Recognition of a bacterial DUF3574 protein by a nanobody

The target is a bacterial DUF3574 domain-containing protein, and the sequence shown may be one domain of it. Its site is a mostly helical surface where acidic and basic side chains lie alongside exposed prolines. The binder is a nanobody (VHH) of 113 residues. Every structure and binding effect described here is a computational prediction, not a measurement.

Target sequence: MSAGRPAAPALLLGALLAGCAPPRALPAPAPAAQGQVDDRLFFGRSISGGGAVSDEEWRAFVEEVVAPRFPDGMTVWRAEGAWRGADGRTTREPTLVLEVVHPAGAAGDSAVAAIAREYRRRFRQEAVLRVAAPVRMELYR

Starting nanobody: QVQLQESGGGLVQPGGSLRLSCAASGTDFSRGGGGWYRQAPGKERELVASISSRGKKVYAESVEGRFTISRDNVKNTLYLQMNSLKPEDTAMYYCRDFGSGSWGQGTQVTVSS

Backbone model:
């Protein structure tokens, strides 16, 4: 996983570390005192029953639900998602990816779960994909 | 200069109630909204409740139905009514002004028998 454009969920599905000779990583540095998690939530903008999450609705969701839980900041980027629904058909939709880096632990997990649950409720979503990984975080000042 | 002053904390028995207040100067809760956060010893600070600039209220799952956030735009004060308090609600409680990003100094809430 890289900090850049890791559309990488697709590149390593089911084959994480499948390469015969991956680059030999140094031992992971000890986590800063509390360990950090890179959390990504994938929010499809299509709404069951018709319509889409508007830019205004997304801004309200971020202000009301996301920012209060991660007040130190987040990154959002636009993507196009494709996935197979329960009916076996592939659906394509504009997708917003929320990325936050936060301390490991129950508080962070609960905050992420609450955000996902509220998005599903507000916008009638079947699911929200969460991808989380331990990381080393540094903030250069 | 933005200043936020919390008050209303204290010692209370389980099942009791407290009302926290956060008086602000140098900012305006009606324009930016605000929130209450808590931090227990050894734990990360977490959102308890928030109210947006447009009045939309959001609660942590652990407090929904028991706590109510409100604001008084005339007094420029953010409130947290805490009912049915449990020992796990014990923490230092902080208010935050979303417009400025400023934090208060905190008020202690202790729930114990």
């Amino acid at each position: 996983m890289s900090a850049g454009r890791p559309a990488a969920p697709a590149l390593l599905l089911g084959a994480l570390l499948a390469g015969c000779a991956p680059p030999r990583a140094l031992p992971a540095p000890a986590p800063a005192a509390q360990g950090q998690v890179d959390d990504r939530l994938f929010f499809g903008r299509s709404i069951s029953g018709g319509g889409a999450v508007s830019d205004e609705e997304w801004r309200a969701f971020v202000e009301e639900v996301v920012a209060p839980r991660f007040p130190d900041g987040m990154t959002v980027w636009r993507a196009e998602g494709a996935w197979r629904g329960a009916d076996g058909r592939t659906t394509r939709e504009p997708t917003l990816v929320l990325e936050v880096v936060h301390p490991a632990g129950a508080a962070g997990d609960s905050a992420v779960a609450a955000i996902a649950r509220e998005y599903r409720r507000r916008f009638r979503q079947e699911a929200v994909l969460r991808v989380a990984a331990p990381v080393r975080m540094e903030l250069y000042r | 200069q933005v200043q936020l002053q919390e008050s209303g904390g204290g010692l209370v028995q389980p099942g009791g109630s407290l009302r926290l207040s956060c008086a602000a100067s140098g900012t305006d809760f009606s324009r930016g909204g605000g929130g209450w956060y808590r931090q227990a010893p050894g734990k990360e600070r977490e959102l308890v409740a928030s109210i947006s600039s447009r009045g939309k209220k959001v609660y942590a799952e652990s407090v929904e139905g028991r706590f109510t956030i409100s604001r008084d735009n005339v007094k420029n004060t953010l409130y947290l009514q805490m009912n049915s308090l449990k020992p796990e609600d014990t923490a230092m409680y902080y208010c935050r002004d979303f417009g400025s990003g400023s934090w208060g100094q905190g008020t202690q809430v202790t729930v114990s028998s």

Residues are numbered sequentially along each chain, not by an antibody scheme. At the start, the binder's CDR2 lies against two target glutamates: S53 hydrogen-bonds to E63, while S52, K56 and V58 rest on E64. Target P68 is surrounded by binder Y37, L47, S50 and F98, and R96 of CDR3 reaches target P71. Each variant is made from, and compared with, the best design so far, called the template.

1. Relative to the template, S52H is predicted to bind worse. The CDR2 serine sits against target E64, and with histidine there the complex cannot be modelled reliably. A ring may be too large for this spot. Serine stays.

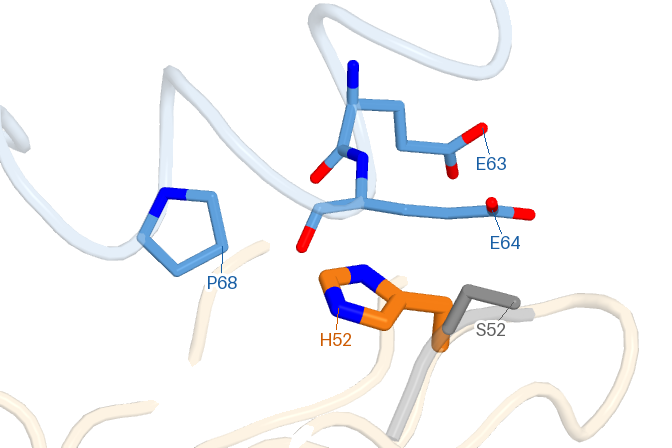
S52H near target E63, E64 and P68, with the old side chain in gray, the new one in orange and target residues in blue. Dashes in these pictures mark polar contacts in a single prediction; the text counts only contacts that most of the models share.

2. In simulations of the complex, the S52Y variant is computed to bind less favorably than the template. A still larger ring replaces the serine beside target E64, and again no dependable arrangement emerges, which is consistent with limited room. The change is dropped.

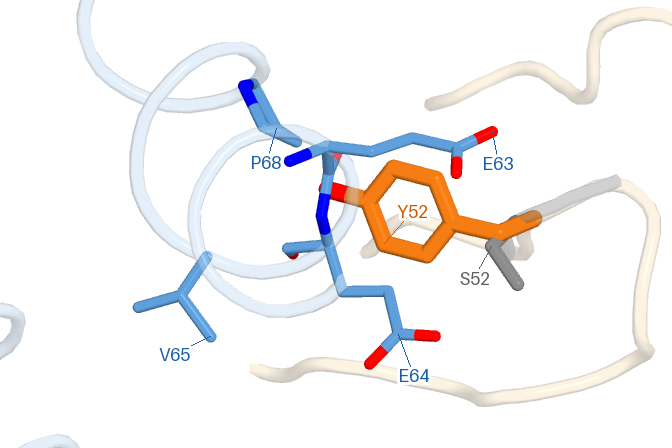
S52Y superimposed on the template's pose, with target E63, E64, V65 and P68.

3. The R54Y/R96Y/F98I variant is predicted to have impaired binding. In the template, R54 of CDR2 only grazes target E56. In CDR3, R96 lies against target P71 and hydrogen-bonds to its backbone, and F98 rests on target P68. Losing the arginine's bond or the aromatic face against proline could be costly, but the variant's placement is uncertain and no single change can be blamed. None is kept.

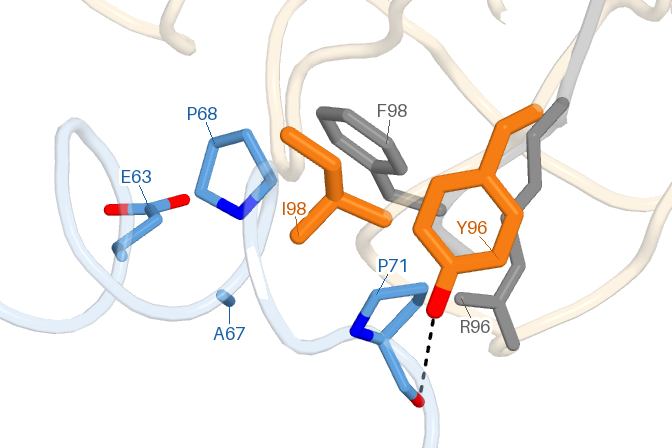
R96Y and F98I, with target E63, A67, P68 and P71.

4. Introducing K57I/V58N/Y59F into CDR2 raises the binder's predicted affinity. Position 58 trades a nonpolar contact with target E64 for a hydrogen bond to target R69, whose guanidinium group is a natural donor to an amide oxygen. The backbone of F59 also bonds to R69, which Y59 only brushed. Position 57 has no lasting contact before or after. Better engagement of R69 plausibly explains the gain, though the changes are not separated. All three enter the template.

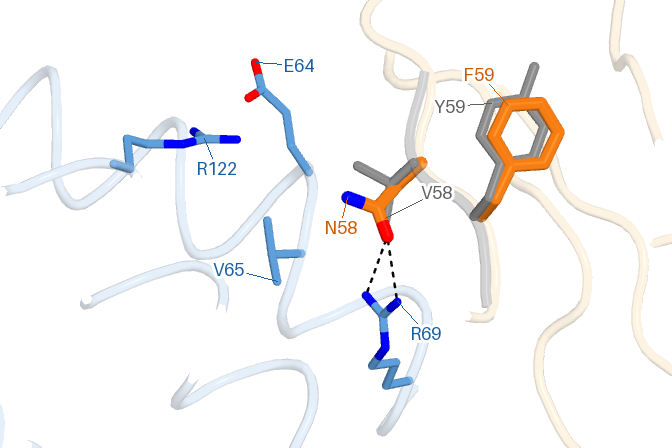
V58N and Y59F, with target E64, V65, R69 and R122.

5. Compared with the template, F59M is expected to bind worse. The backbone hydrogen bond from this CDR2 position to target R69 fades to a marginal contact. Methionine has the same backbone atoms, so the effect is presumably indirect: phenylalanine may position the chain in a way that methionine does not. F59 is retained.

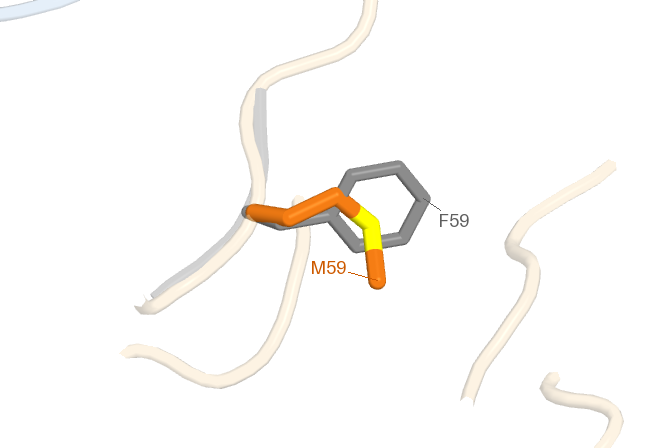
F59M, with no target residue close enough to be drawn.

6. In simulations, the K56D variant is predicted to bind far less favorably than the template. The CDR2 lysine lies against target E64, whereas aspartate leaves the binder without a well-defined position. A carboxylate placed beside that glutamate would be expected to repel it. The change is discarded.

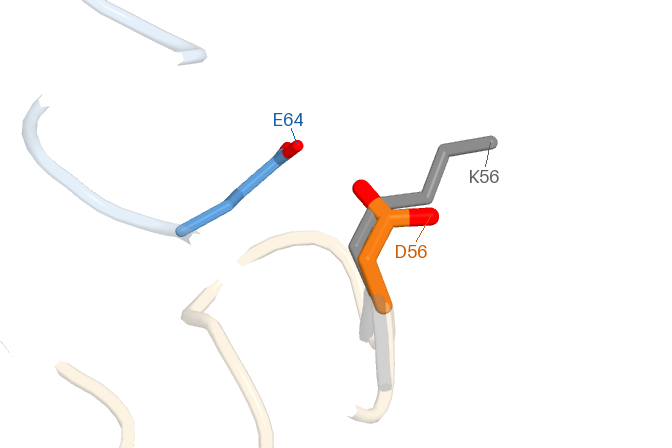
K56D, with target E64.

7. Predicted binding of the K56Y variant is greatly improved. Tyrosine keeps the contact with target E64, extends it to V65 and hydrogen-bonds to E118. It seems to suit a patch that offers both nonpolar surface for a ring and an acceptor for a hydroxyl. The binder also shifts, so that its N58 bonds to the backbone of target E64 and settles against R69. The apparent costs are that binder R54 nears the like-charged target R122 and binder R96 draws back from target P71. This variant becomes the template.

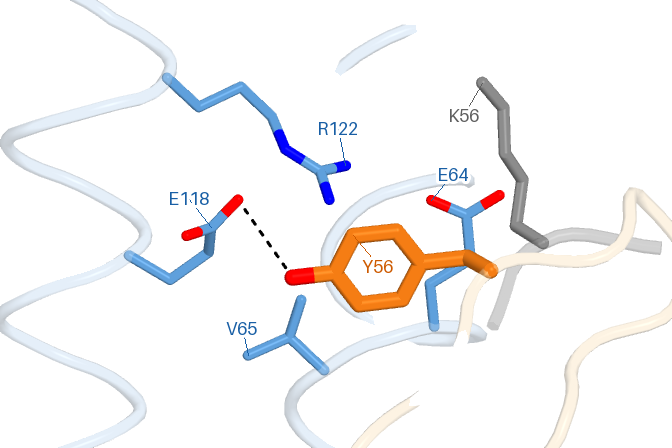
K56Y, with target E64, V65, E118 and R122.

8. Introducing S52P/Y56F/R96S sharply lowers the computed affinity, and no trustworthy structure results. Phenylalanine lacks the hydroxyl that Y56 can offer target E118, and proline constrains the CDR2 backbone beside target E64. R96 by now has only a faint contact with target P71. The CDR2 changes are the likelier causes, but their shares are unknown. The template stands.

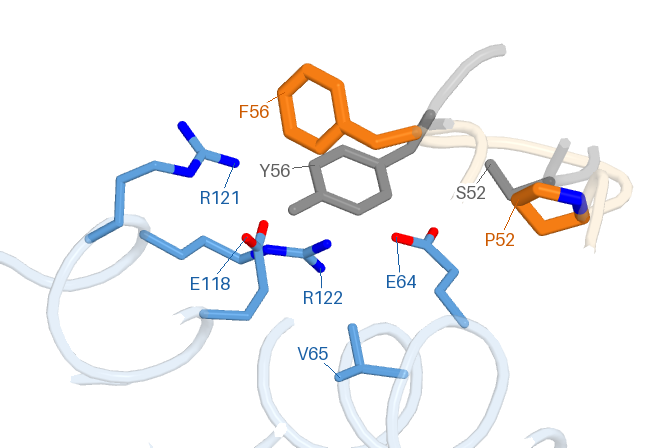
Y56F and S52P, with target E64, V65, E118, R121 and R122.

9. Relative to the template, S52K is predicted to bind much worse. Lysine might seem a good partner for target E64, which the serine touches, yet the variant finds no clear way to sit on the target. Together with histidine and tyrosine, it suggests that fit matters more than charge at binder position 52. Serine remains.

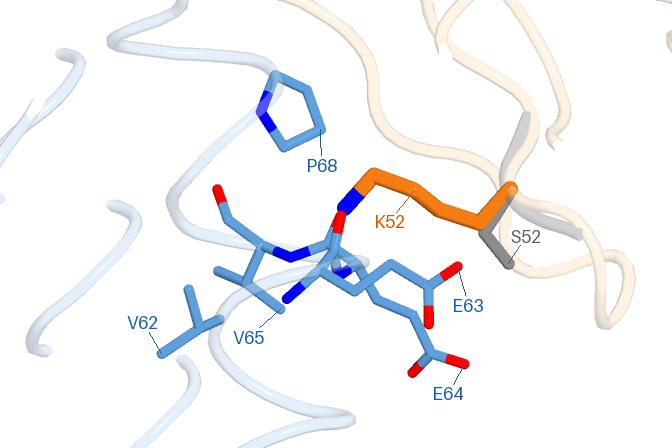
S52K superimposed on the template's pose, with target V62, E63, E64, V65 and P68.

10. The S53A/R54Y/N58Y variant is computed to bind far less favorably than the template. It replaces three polar CDR2 residues at once: S53 hydrogen-bonds to target E63, R54 now forms a salt bridge with target E64, and N58 links the E64 backbone to target R69. The new side chains cannot be placed with assurance. Disruption of this network is a reasonable explanation, and none of the changes is carried forward.

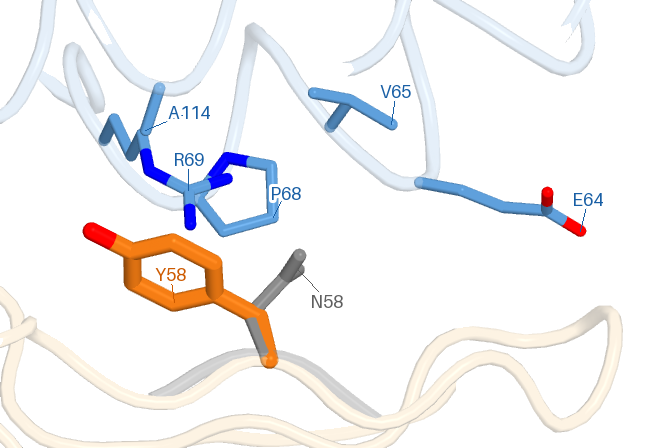
N58Y superimposed on the template's pose, with target E64, V65, P68, R69 and A114.

11. Binding of the S50Y variant is predicted to be severely impaired. The CDR2 serine simply rests on target P68, while tyrosine touches E64, P68 and R69 and hydrogen-bonds to both R69 and the E64 backbone. However, the binder moves. Its Y56 leaves target V65, and its N58 loses both the bond to the E64 backbone and the close fit against R69. The new contacts appear to displace more valuable ones, and S50 is kept.

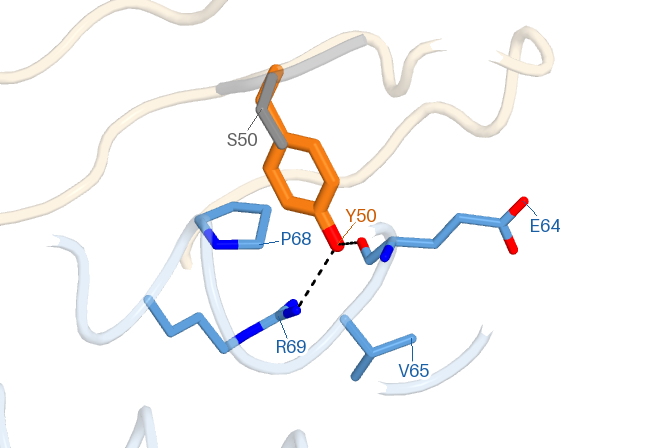
S50Y, with target E64, V65, P68 and R69.

12. Introducing R54G into CDR2 greatly lowers the expected affinity, and the geometry of the complex becomes uncertain. Glycine removes a positive charge near target R122, but also the salt bridge to target E64, and it may loosen the loop. The arginine seems worth its unfavorable neighbor, and it stays.

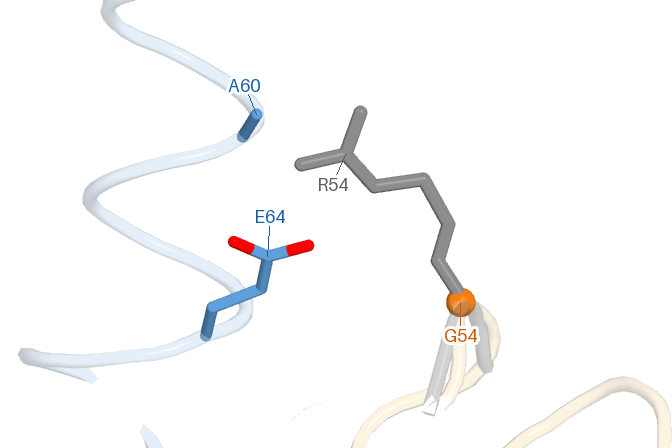
R54G superimposed on the template's pose, with target A60 and E64.

13. Against the template, S50G is expected to bind much worse. The small side chain touching target P68 disappears, and no convincing complex is found. Since tyrosine also fares poorly, binder position 50 may need to fill a small space without crowding it, although glycine's flexibility could also matter. The template is unchanged.

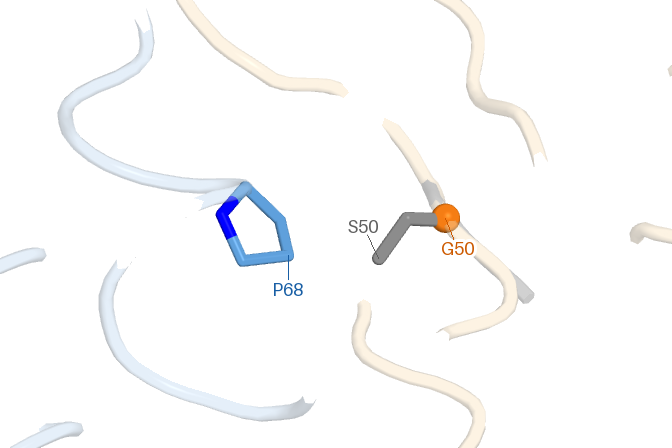
S50G superimposed on the template's pose, with target P68.

14. In simulations of the complex, the S53R variant is predicted to bind more favorably than the template. The CDR2 serine's hydrogen bond to target E63 gives way to a salt bridge, and the longer side chain lies against the glutamate as the binder adjusts its position. Charge pairing and added contact surface likely both help. R53 joins the template.

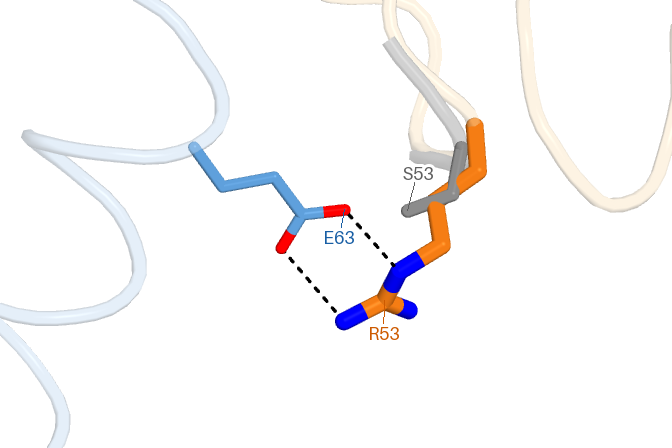
S53R, with target E63.

15. Modelled binding of the S50D/Y56K/F98Y variant is strongly impaired, and its new contacts cannot be assigned. Y56K gives up the tyrosine that touches target E64, V65 and E118, reversing the favorable change of variant 7. S50D puts a charge where serine now just skims target P68, and F98Y adds a hydroxyl to the CDR3 ring on that proline. Any of these may contribute, and all are dropped.

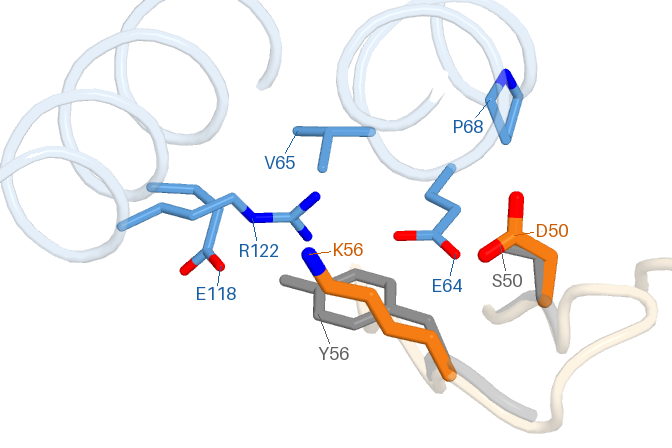
Y56K and S50D superimposed on the template's pose, with target E64, V65, P68, E118 and R122.

16. Introducing S52N lowers the predicted affinity by a wide margin. Where serine fits against target E64, asparagine makes only glancing contact with E63 and E64. Binder R54 loses its salt bridge to E64, and a new hydrogen bond from binder Y56 to target R122 does not appear to compensate. Even a modest enlargement seems to disturb the loop, so S52 is retained.

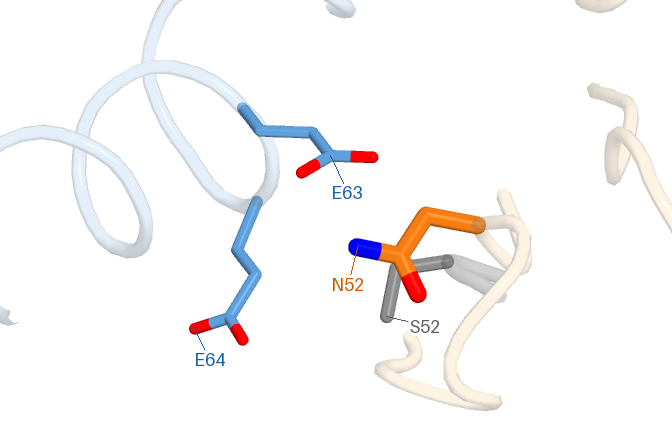
S52N, with target E63 and E64.

17. Relative to the template, Y56S is predicted to bind worse. Serine touches and hydrogen-bonds to target E64 but does not reach V65 or E118. The binder shifts, and its N58 loses the bond to the E64 backbone and the snug contact with target R69. A hydroxyl alone apparently cannot replace one carried on a ring. Y56 stays.

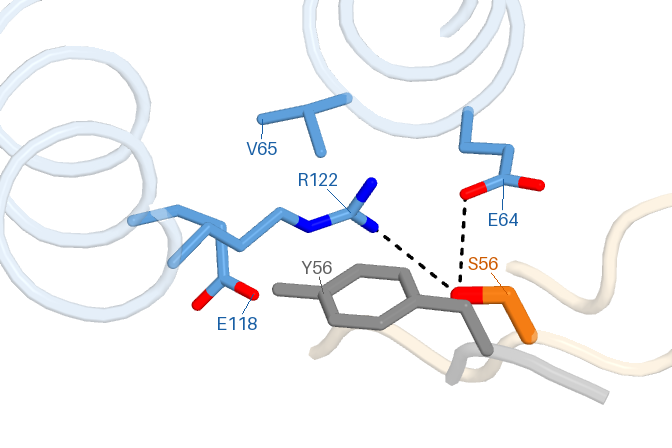
Y56S, with target E64, V65, E118 and R122.

The best design is variant 14, which carries S53R/K56Y/K57I/V58N/Y59F. It is predicted to bind far better than the starting nanobody, and its interface is modelled with confidence.

Final nanobody: QVQLQESGGGLVQPGGSLRLSCAASGTDFSRGGGGWYRQAPGKERELVASISRRGYINFAESVEGRFTISRDNVKNTLYLQMNSLKPEDTAMYYCRDFGSGSWGQGTQVTVSS

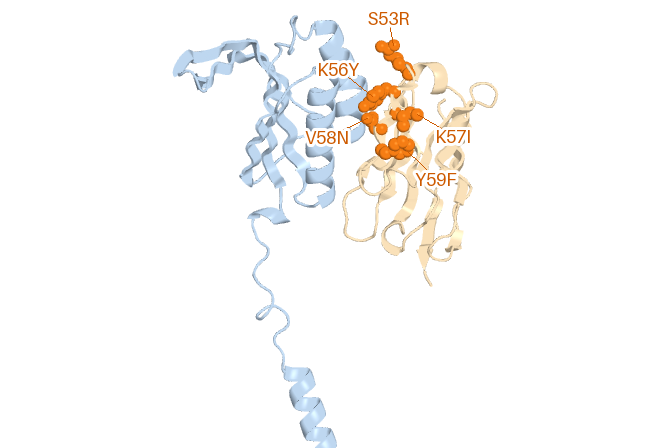
The whole final complex, with the target in pale blue, the binder in pale orange and the side chains that differ from the start as orange spheres.

For this target, the predictions favor an interface carried by CDR2. Arginines at binder positions 53 and 54 pair with target E63 and E64. Tyrosine at 56 spans target E64 and V65 and hydrogen-bonds to E118. Asparagine at 58 bridges the target's E64 backbone and R69, and phenylalanine at 59 appears to support a backbone bond to that same arginine. Around this core, binder L47 and F98 cover target P68 while binder Y37 bonds to its backbone, and framework E44 and E61 meet target P103 and S110, respectively. None of these outer residues is tested alone.

The predictions also favor keeping small serines at binder positions 50 and 52. They disfavor larger residues at 52, even one of complementary charge, and either tyrosine or glycine at 50. They likewise argue against glycine at 54, an acidic or short side chain at 56, and methionine at 59. Added contacts are not enough in themselves, since the modelled variants that gain them while breaking bonds made by binder R54 or N58 lose predicted affinity overall.